# Designing a minibinder for a Pol polyprotein beta-barrel domain protein

The target is the retrovirus-related Pol polyprotein from transposon TNT 1-94-like beta-barrel domain-containing protein of the PACMAD clade.

Target sequence: MPLPISYSEPKSSSTSTGASSNSSGNIGRAVWFIATRASNHMTGDLSLISDLVPLSNKVVEEGDGEGMQVCGKGSVNTETVVLPDVWYVPGLAVNLVSVGQLTDDPDLIVGFGGGACRINKASDGSVIGRARLRSDKRYEVDFLKFS

Starting binder: PLSFPNQLSEKDVEEFVEILLKRGKNIPFEEAKELLKEFLKEKGIPLPSSKKEIGEFNAFIMVFLRAIRRQ

Predicted starting complex, target first:
């Protein structure tokens, strides 16, 4: 039998402190959170992904040892969020931006402070994304245009 | 112990995509579901039995259908 296939998943989990992102003014806009412990960008919303390919052999590890299955990957291209290599994880209640995956690009800096998170290029200082700290202490993405 | 879909190799996934393409890009969900059940049986992989596993199985079928339809 082949070995279990969570090749990219050390024990760090993509656990979020899950909360409803709903508000009456945000119909049709997906909400994304900055996640420092997620190994990959991920969404439970298949409608957000284009260029979808099936994946097997990947599990998102949770802190209690029960994993969530990764079933595919693709790109996200919305008005406010543009990301490559996003995992589709059915059952995931939130959309997560992985700091680890972002900083695979050595030119990206992710900075936290003053109730804000900014994602900028070290080379020229240009800001490609911003998130704000919510009352539930999660950082909600205002925009993030990775390219 | 491995569970669905962790027991499918990359080659298995590619093989199933080809099976679906031979049936046509507009194959209904329920037909694709039966094809995946047969495919798992041929590979010796147990069918999903828990609510979580069944949900993942159905989600995986949707991924295959989206992939072959290029949507």
């Amino acid at each position: 039998m082949p070995l279990p296939i969570s090749y990219s998943e050390p024990k760090s989990s993509s656990t979020s402190t899950g909360a409803s992102s709903n508000s009456s003014g945000n119909i049709g806009r997906a909400v994304w959170f900055i996640a420092t412990r997620a190994s990959n960008h991920m969404t439970g919303d298949l409608s957000l992904i284009s260029d979808l390919v099936p994946l097997s052999n990947k599990v998102v590890e949770e802190g209690d040892g029960e994993g969530m299955q990764v079933c595919g990957k693709g790109s996200v291209n919305t008005e406010t969020v543009v990301l490559p290599d996003v995992w589709y994880v059915p059952g995931l209640a939130v959309n997560l931006v992985s700091v680890g995956q972002l900083t695979d690009d050595p030119d990206l800096i992710v900075g936290f402070g003053g109730g804000a998170c900014r994602i900028n290029k070290a080379s020229d200082g240009s800001v490609i994304g911003r998130a704000r700290l919510r009352s539930d202490k999660r950082y909600e993405v205002d925009f993030l245009k990775f390219s | 112990p491995l569970s669905f879909p962790n027991q499918l190799s990359e080659k298995d996934v590619e093989e199933f995509v080809e099976i679906l393409l031979k049936r046509g890009k507009n194959i209904p969900f329920e037909e694709a579901k039966e094809l995946l059940k047969e495919f798992l049986k041929e590979k010796g992989i147990p069918l999903p039995s828990s609510k979580k596993e069944i949900g993942e199985f159905n989600a995986f079928i949707m991924v295959f259908l989206r992939a072959i339809r290029r949507q």

All structures and effects on binding here are computed, and none has been tested experimentally.

## The binder's N-terminal loop and third helix

Problem 1. Does changing binder serine 9 to tyrosine gain or lose affinity compared with the starting design?

Solution. It is predicted to lose affinity, so Ser9 stays. Either residue at this loop position only grazes target Ser56 and Asn57, leaving the loss unexplained.

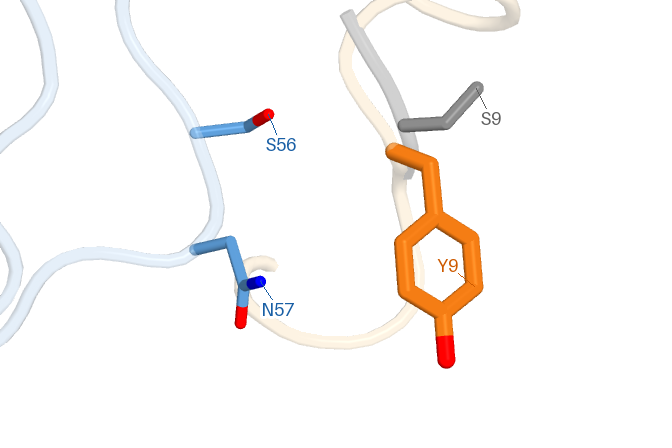
Serine 9 to tyrosine near target Ser56 and Asn57, with the old side chain gray, the new one orange and target residues blue. Each close-up shows one of several predicted models, with close polar atoms joined by dashes; a bond that most other predictions lack is treated as absent in the text.

Problem 2. Would changing binder arginine 66 to leucine make binding weaker or stronger?

Solution. Weaker, the prediction says, and Arg66 is retained. From the third helix, arginine hydrogen-bonds to the backbone of target Leu46 and Ile49 and rests against Leu46 and Leu52. Leucine keeps only the Leu46 packing. Its shorter side chain cannot donate hydrogen bonds, which probably accounts for the loss.

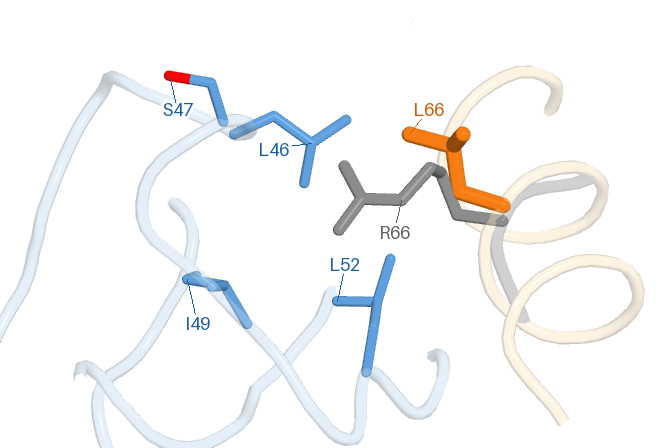
Arginine 66 to leucine, with target Leu46, Ser47, Ile49 and Leu52.

Problem 3. Does changing binder asparagine 6 to glutamate weaken or strengthen the association?

Solution. It greatly weakens the modeled association and is discarded. Asn6, in the loop, only brushes target Asn57, Lys58, Val59 and Gln69, yet with glutamate the binder cannot be placed reliably. The added charge or length may be responsible, but such light contacts do not settle it.

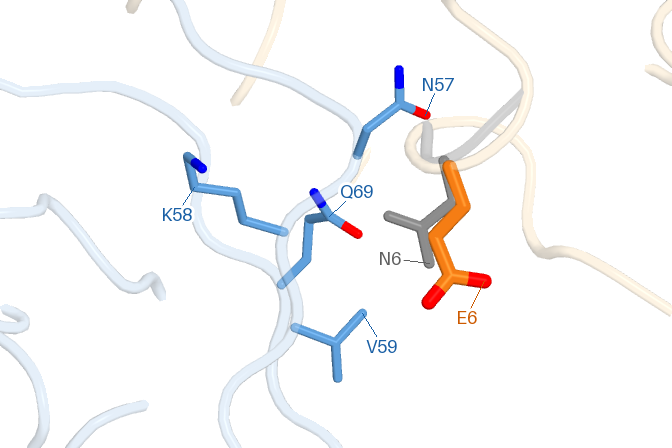
Asparagine 6 to glutamate, with target Asn57, Lys58, Val59 and Gln69.

Problem 4. Compared with the best design so far, does changing binder glutamate 56 to tyrosine improve binding?

Solution. Yes, predicted binding improves greatly, and Tyr56 is carried forward. Glu56, in the third helix, lies against target Gln69. Tyrosine keeps that contact, hydrogen-bonds to the Gln69 backbone and reaches target Pro90. Its ring plausibly suits the nonpolar proline while its hydroxyl satisfies a backbone group. Nearby, binder Lys52 trades a hydrogen bond to the target Gly67 backbone for a salt bridge with target Glu66, which may contribute.

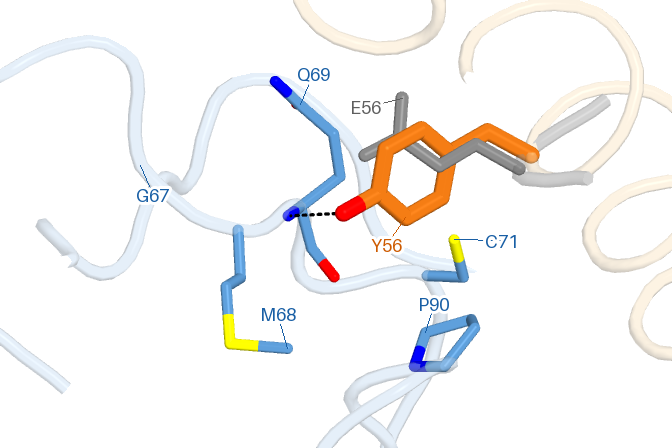
Glutamate 56 to tyrosine, with target Gly67, Gln69 and Pro90.

Problem 5. Is changing binder proline 5 to leucine expected to increase affinity?

Solution. Yes, an increase is expected, and Leu5 joins the design. Proline packs against target Gln69. Leucine also meets target Ser56 and forms a backbone-to-backbone hydrogen bond with target Asn57. Unlike proline, it has a backbone NH and rotates more freely, which may let the loop settle against the target.

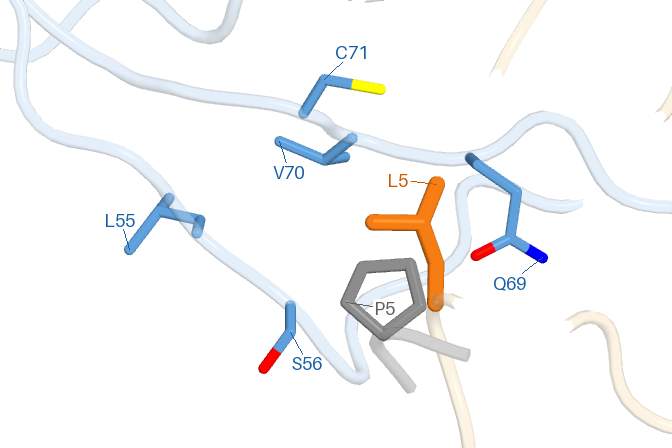
Proline 5 to leucine, with target Leu55, Ser56, Gln69 and Cys71.

## Around target Pro54 and Leu55

Problem 6. Is it fair to say that changing binder phenylalanine 64 to methionine outperforms the best design so far?

Solution. No, computed performance is on par, and Phe64 stays. Both side chains cover target Pro54 from the third helix, although binder Phe60 loses its contact with target Leu55 in the variant. A flexible nonpolar chain apparently serves about as well as a ring here.

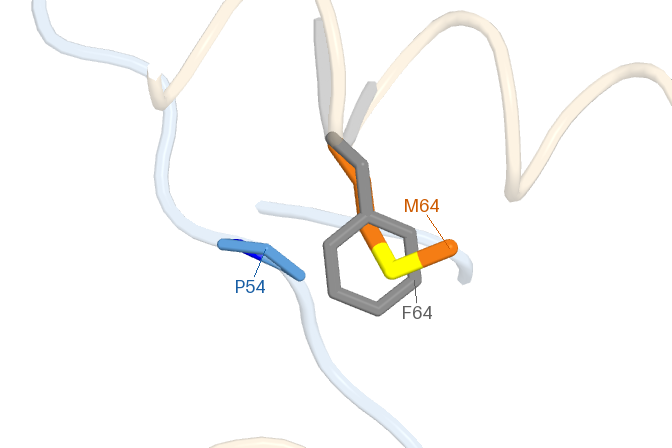
Phenylalanine 64 to methionine beside target Pro54.

Problem 7. Does the binder gain or lose affinity on changing phenylalanine 60 to tyrosine?

Solution. It gains predicted affinity, and Tyr60 is kept. This third-helix ring still sits against target Leu55 and Cys71, and the new hydroxyl hydrogen-bonds to the Leu55 backbone. That bond seems to outweigh the loss of packing between binder Leu5 and target Ser56.

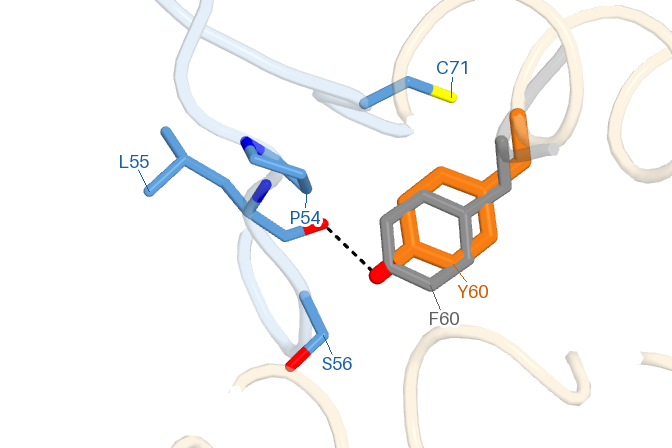
Phenylalanine 60 to tyrosine, with target Pro54, Leu55, Ser56 and Cys71.

## The binder's second helix and N-terminal loop

Problem 8. Would changing binder lysine 33 to tyrosine give weaker or stronger binding?

Solution. Probably neither, as the predictions are roughly equal, and Lys33 stays. Neither residue makes lasting contact with the target from this second-helix position. Elsewhere, binder Arg66 picks up packing against target Leu46, without evident benefit.

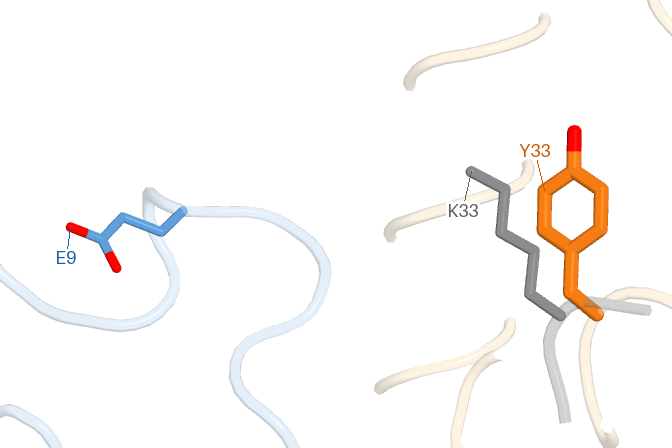
Lysine 33 to tyrosine, with target Glu9.

Problem 9. Does changing binder serine 9 to leucine weaken or strengthen the association?

Solution. It is predicted to do neither, so Ser9 remains. Leucine, like serine, merely skims target Ser56, so its extra nonpolar surface presumably finds little to cover. Binder Arg66 again gains packing against target Leu46.

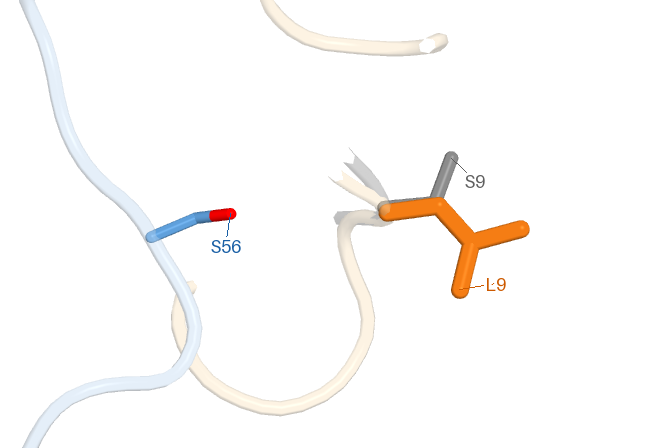
Serine 9 to leucine near target Ser56.

Problem 10. Relative to the best design so far, does changing binder asparagine 6 to tyrosine improve binding?

Solution. No, modeled binding declines, and Asn6 is retained. In the current design, Asn6 hydrogen-bonds to target Gln69. Tyrosine gives that up to lean on target Asn57, while binder Arg66 adds packing against target Leu46. Together with step 3, this suggests that a small neutral amide fits better than a longer or bulkier side chain.

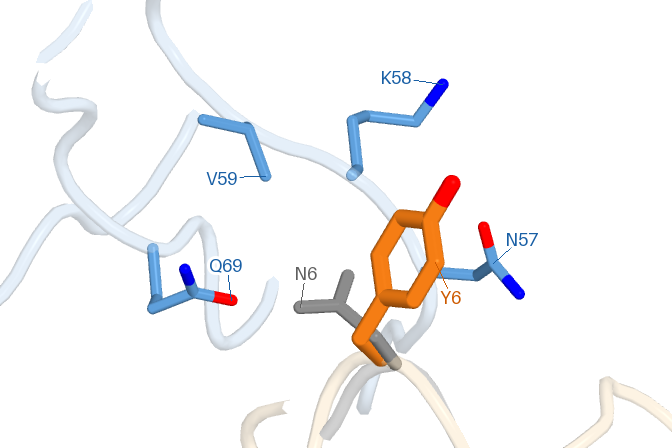
Asparagine 6 to tyrosine, with target Asn57, Lys58, Val59 and Gln69.

## Around target Gln69 and Pro90

Problem 11. Is changing binder tyrosine 56 to glutamate expected to increase affinity?

Solution. No, a decrease is expected, and Tyr56 stays. Glutamate still touches target Gln69 but loses both the hydrogen bond to its backbone and the contact with target Pro90. This reversal of step 4 supports the inference that those interactions matter.

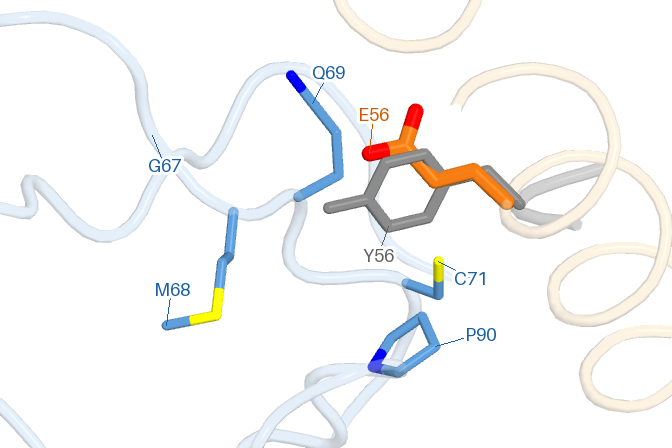
Tyrosine 56 to glutamate, with target Gly67, Gln69 and Pro90.

Problem 12. Is it true that changing binder tyrosine 56 to glutamine outperforms the best design so far?

Solution. No, it is predicted to underperform by a wide margin and is dropped. Glutamine likewise keeps only the packing against target Gln69, and added contact between binder Arg66 and target Leu46 does not compensate. Since a neutral residue also loses, the missing ring and hydroxyl are a likelier cause than charge. The contacts do not explain why this loss is larger.

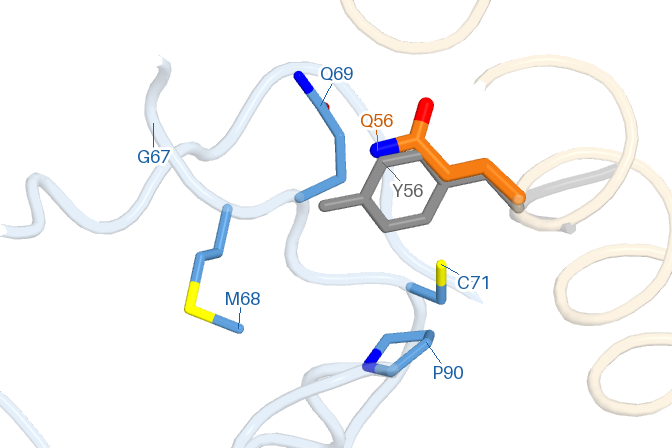
Tyrosine 56 to glutamine, with target Gly67, Gln69 and Pro90.

## The binder's third helix and C-terminus

Problem 13. Does changing binder phenylalanine 64 to tyrosine gain or lose affinity?

Solution. Neither: predicted affinity is conserved, and Phe64 remains. Both rings rest on target Pro54. In contrast to position 60, the hydroxyl finds no hydrogen-bond partner on the target, which may be why it adds nothing.

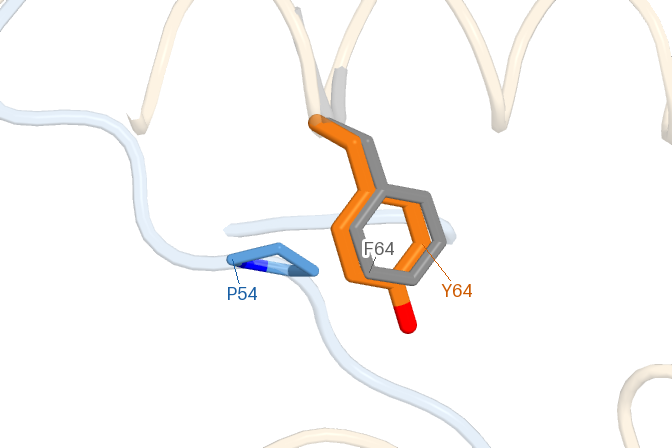
Phenylalanine 64 to tyrosine beside target Pro54.

Problem 14. Would changing binder glutamine 71 to leucine make binding weaker or stronger?

Solution. Most likely neither, since computed binding is about equal, and Gln71 stays. This terminal residue loses its backbone-to-backbone hydrogen bond with target Asp51, and leucine makes no persistent contact. Binder Arg66 gains packing against target Leu46. Chain ends are often mobile, so the lost bond may be worth little.

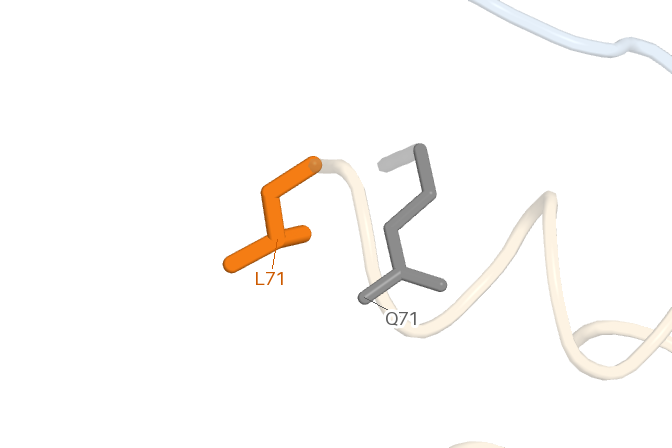
Glutamine 71 to leucine, with the old binder laid onto the new pose and no target residue near enough to draw.

Problem 15. Does changing binder asparagine 58 to valine weaken or strengthen the association?

Solution. It sharply weakens the predicted association, so Asn58 stays. Asparagine has no stable contact with the target, yet the valine variant yields no dependable bound structure. The contacts offer no explanation. One possibility is that beta-branched valine disturbs the third helix or its fit within the binder.

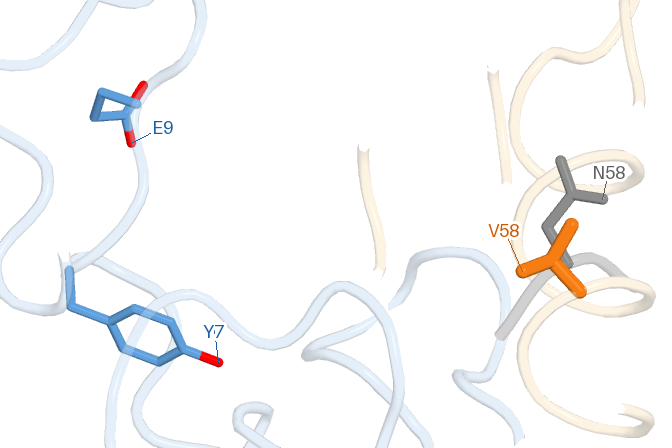
Asparagine 58 to valine, with target Tyr7 and Glu9.

Problem 16. Compared with the best design so far, does changing binder phenylalanine 64 to arginine improve binding?

Solution. No, predicted binding declines steeply, and the replacement is dropped. Arginine still lies against target Pro54, but the binder shifts. Its Leu5 and Leu8 lose their backbone hydrogen bonds to target Asn57 and Ser56, respectively, and its Val13 leaves Pro54. Binder Lys52 gains a hydrogen bond to the target Gly67 backbone. Because methionine and tyrosine are tolerated, the likely difficulty is a charge in a nonpolar patch.

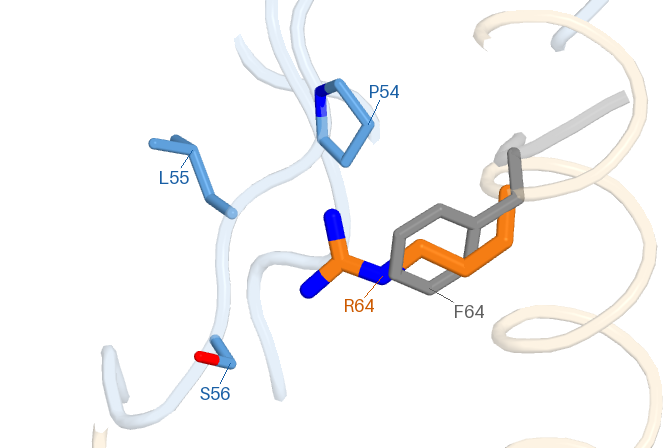
Phenylalanine 64 to arginine, with target Pro54, Leu55 and Ser56.

## The interface as a whole

The best design combines proline 5 to leucine, glutamate 56 to tyrosine and phenylalanine 60 to tyrosine. It is predicted to bind far better than the starting design, and its interface is modeled with confidence.

Final binder: PLSFLNQLSEKDVEEFVEILLKRGKNIPFEEAKELLKEFLKEKGIPLPSSKKEIGYFNAYIMVFLRAIRRQ

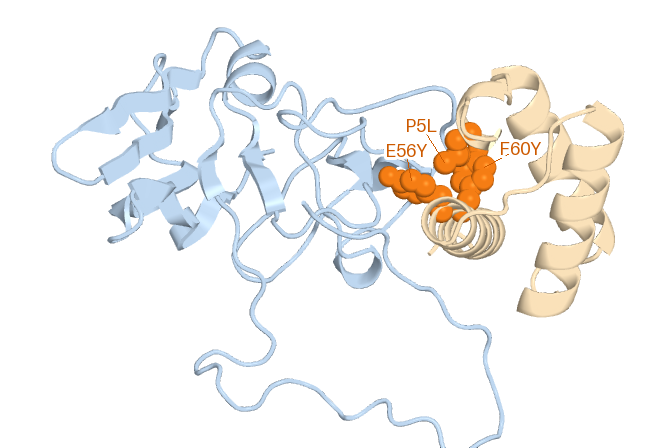
The final complex, with the target pale blue, the binder pale orange and the side chains that differ from the start as orange spheres.

The predictions favor a third helix that combines nonpolar packing with hydrogen bonds to the target's backbone. Binder Tyr56 bonds to target Gln69 and covers Pro90, binder Tyr60 bonds to target Leu55 and covers Cys71, and binder Arg66 bonds to target Leu46 and Ile49. Binder Val13, Val63, Phe64 and Ala67 gather around target Pro54, with methionine or tyrosine also acceptable at position 64. In the binder's loop, leucine is favored at position 5, where its backbone pairs with target Asn57, and asparagine at position 6, where it bonds to target Gln69.

The predictions argue against glutamate or glutamine at binder position 56, arginine at 64, leucine at 66, glutamate or tyrosine at 6, tyrosine at 9 and valine at 58. They show no benefit from more hydrophobic residues at the peripheral positions 9, 33 and 71, and they suggest caution even where a residue makes little contact with the target.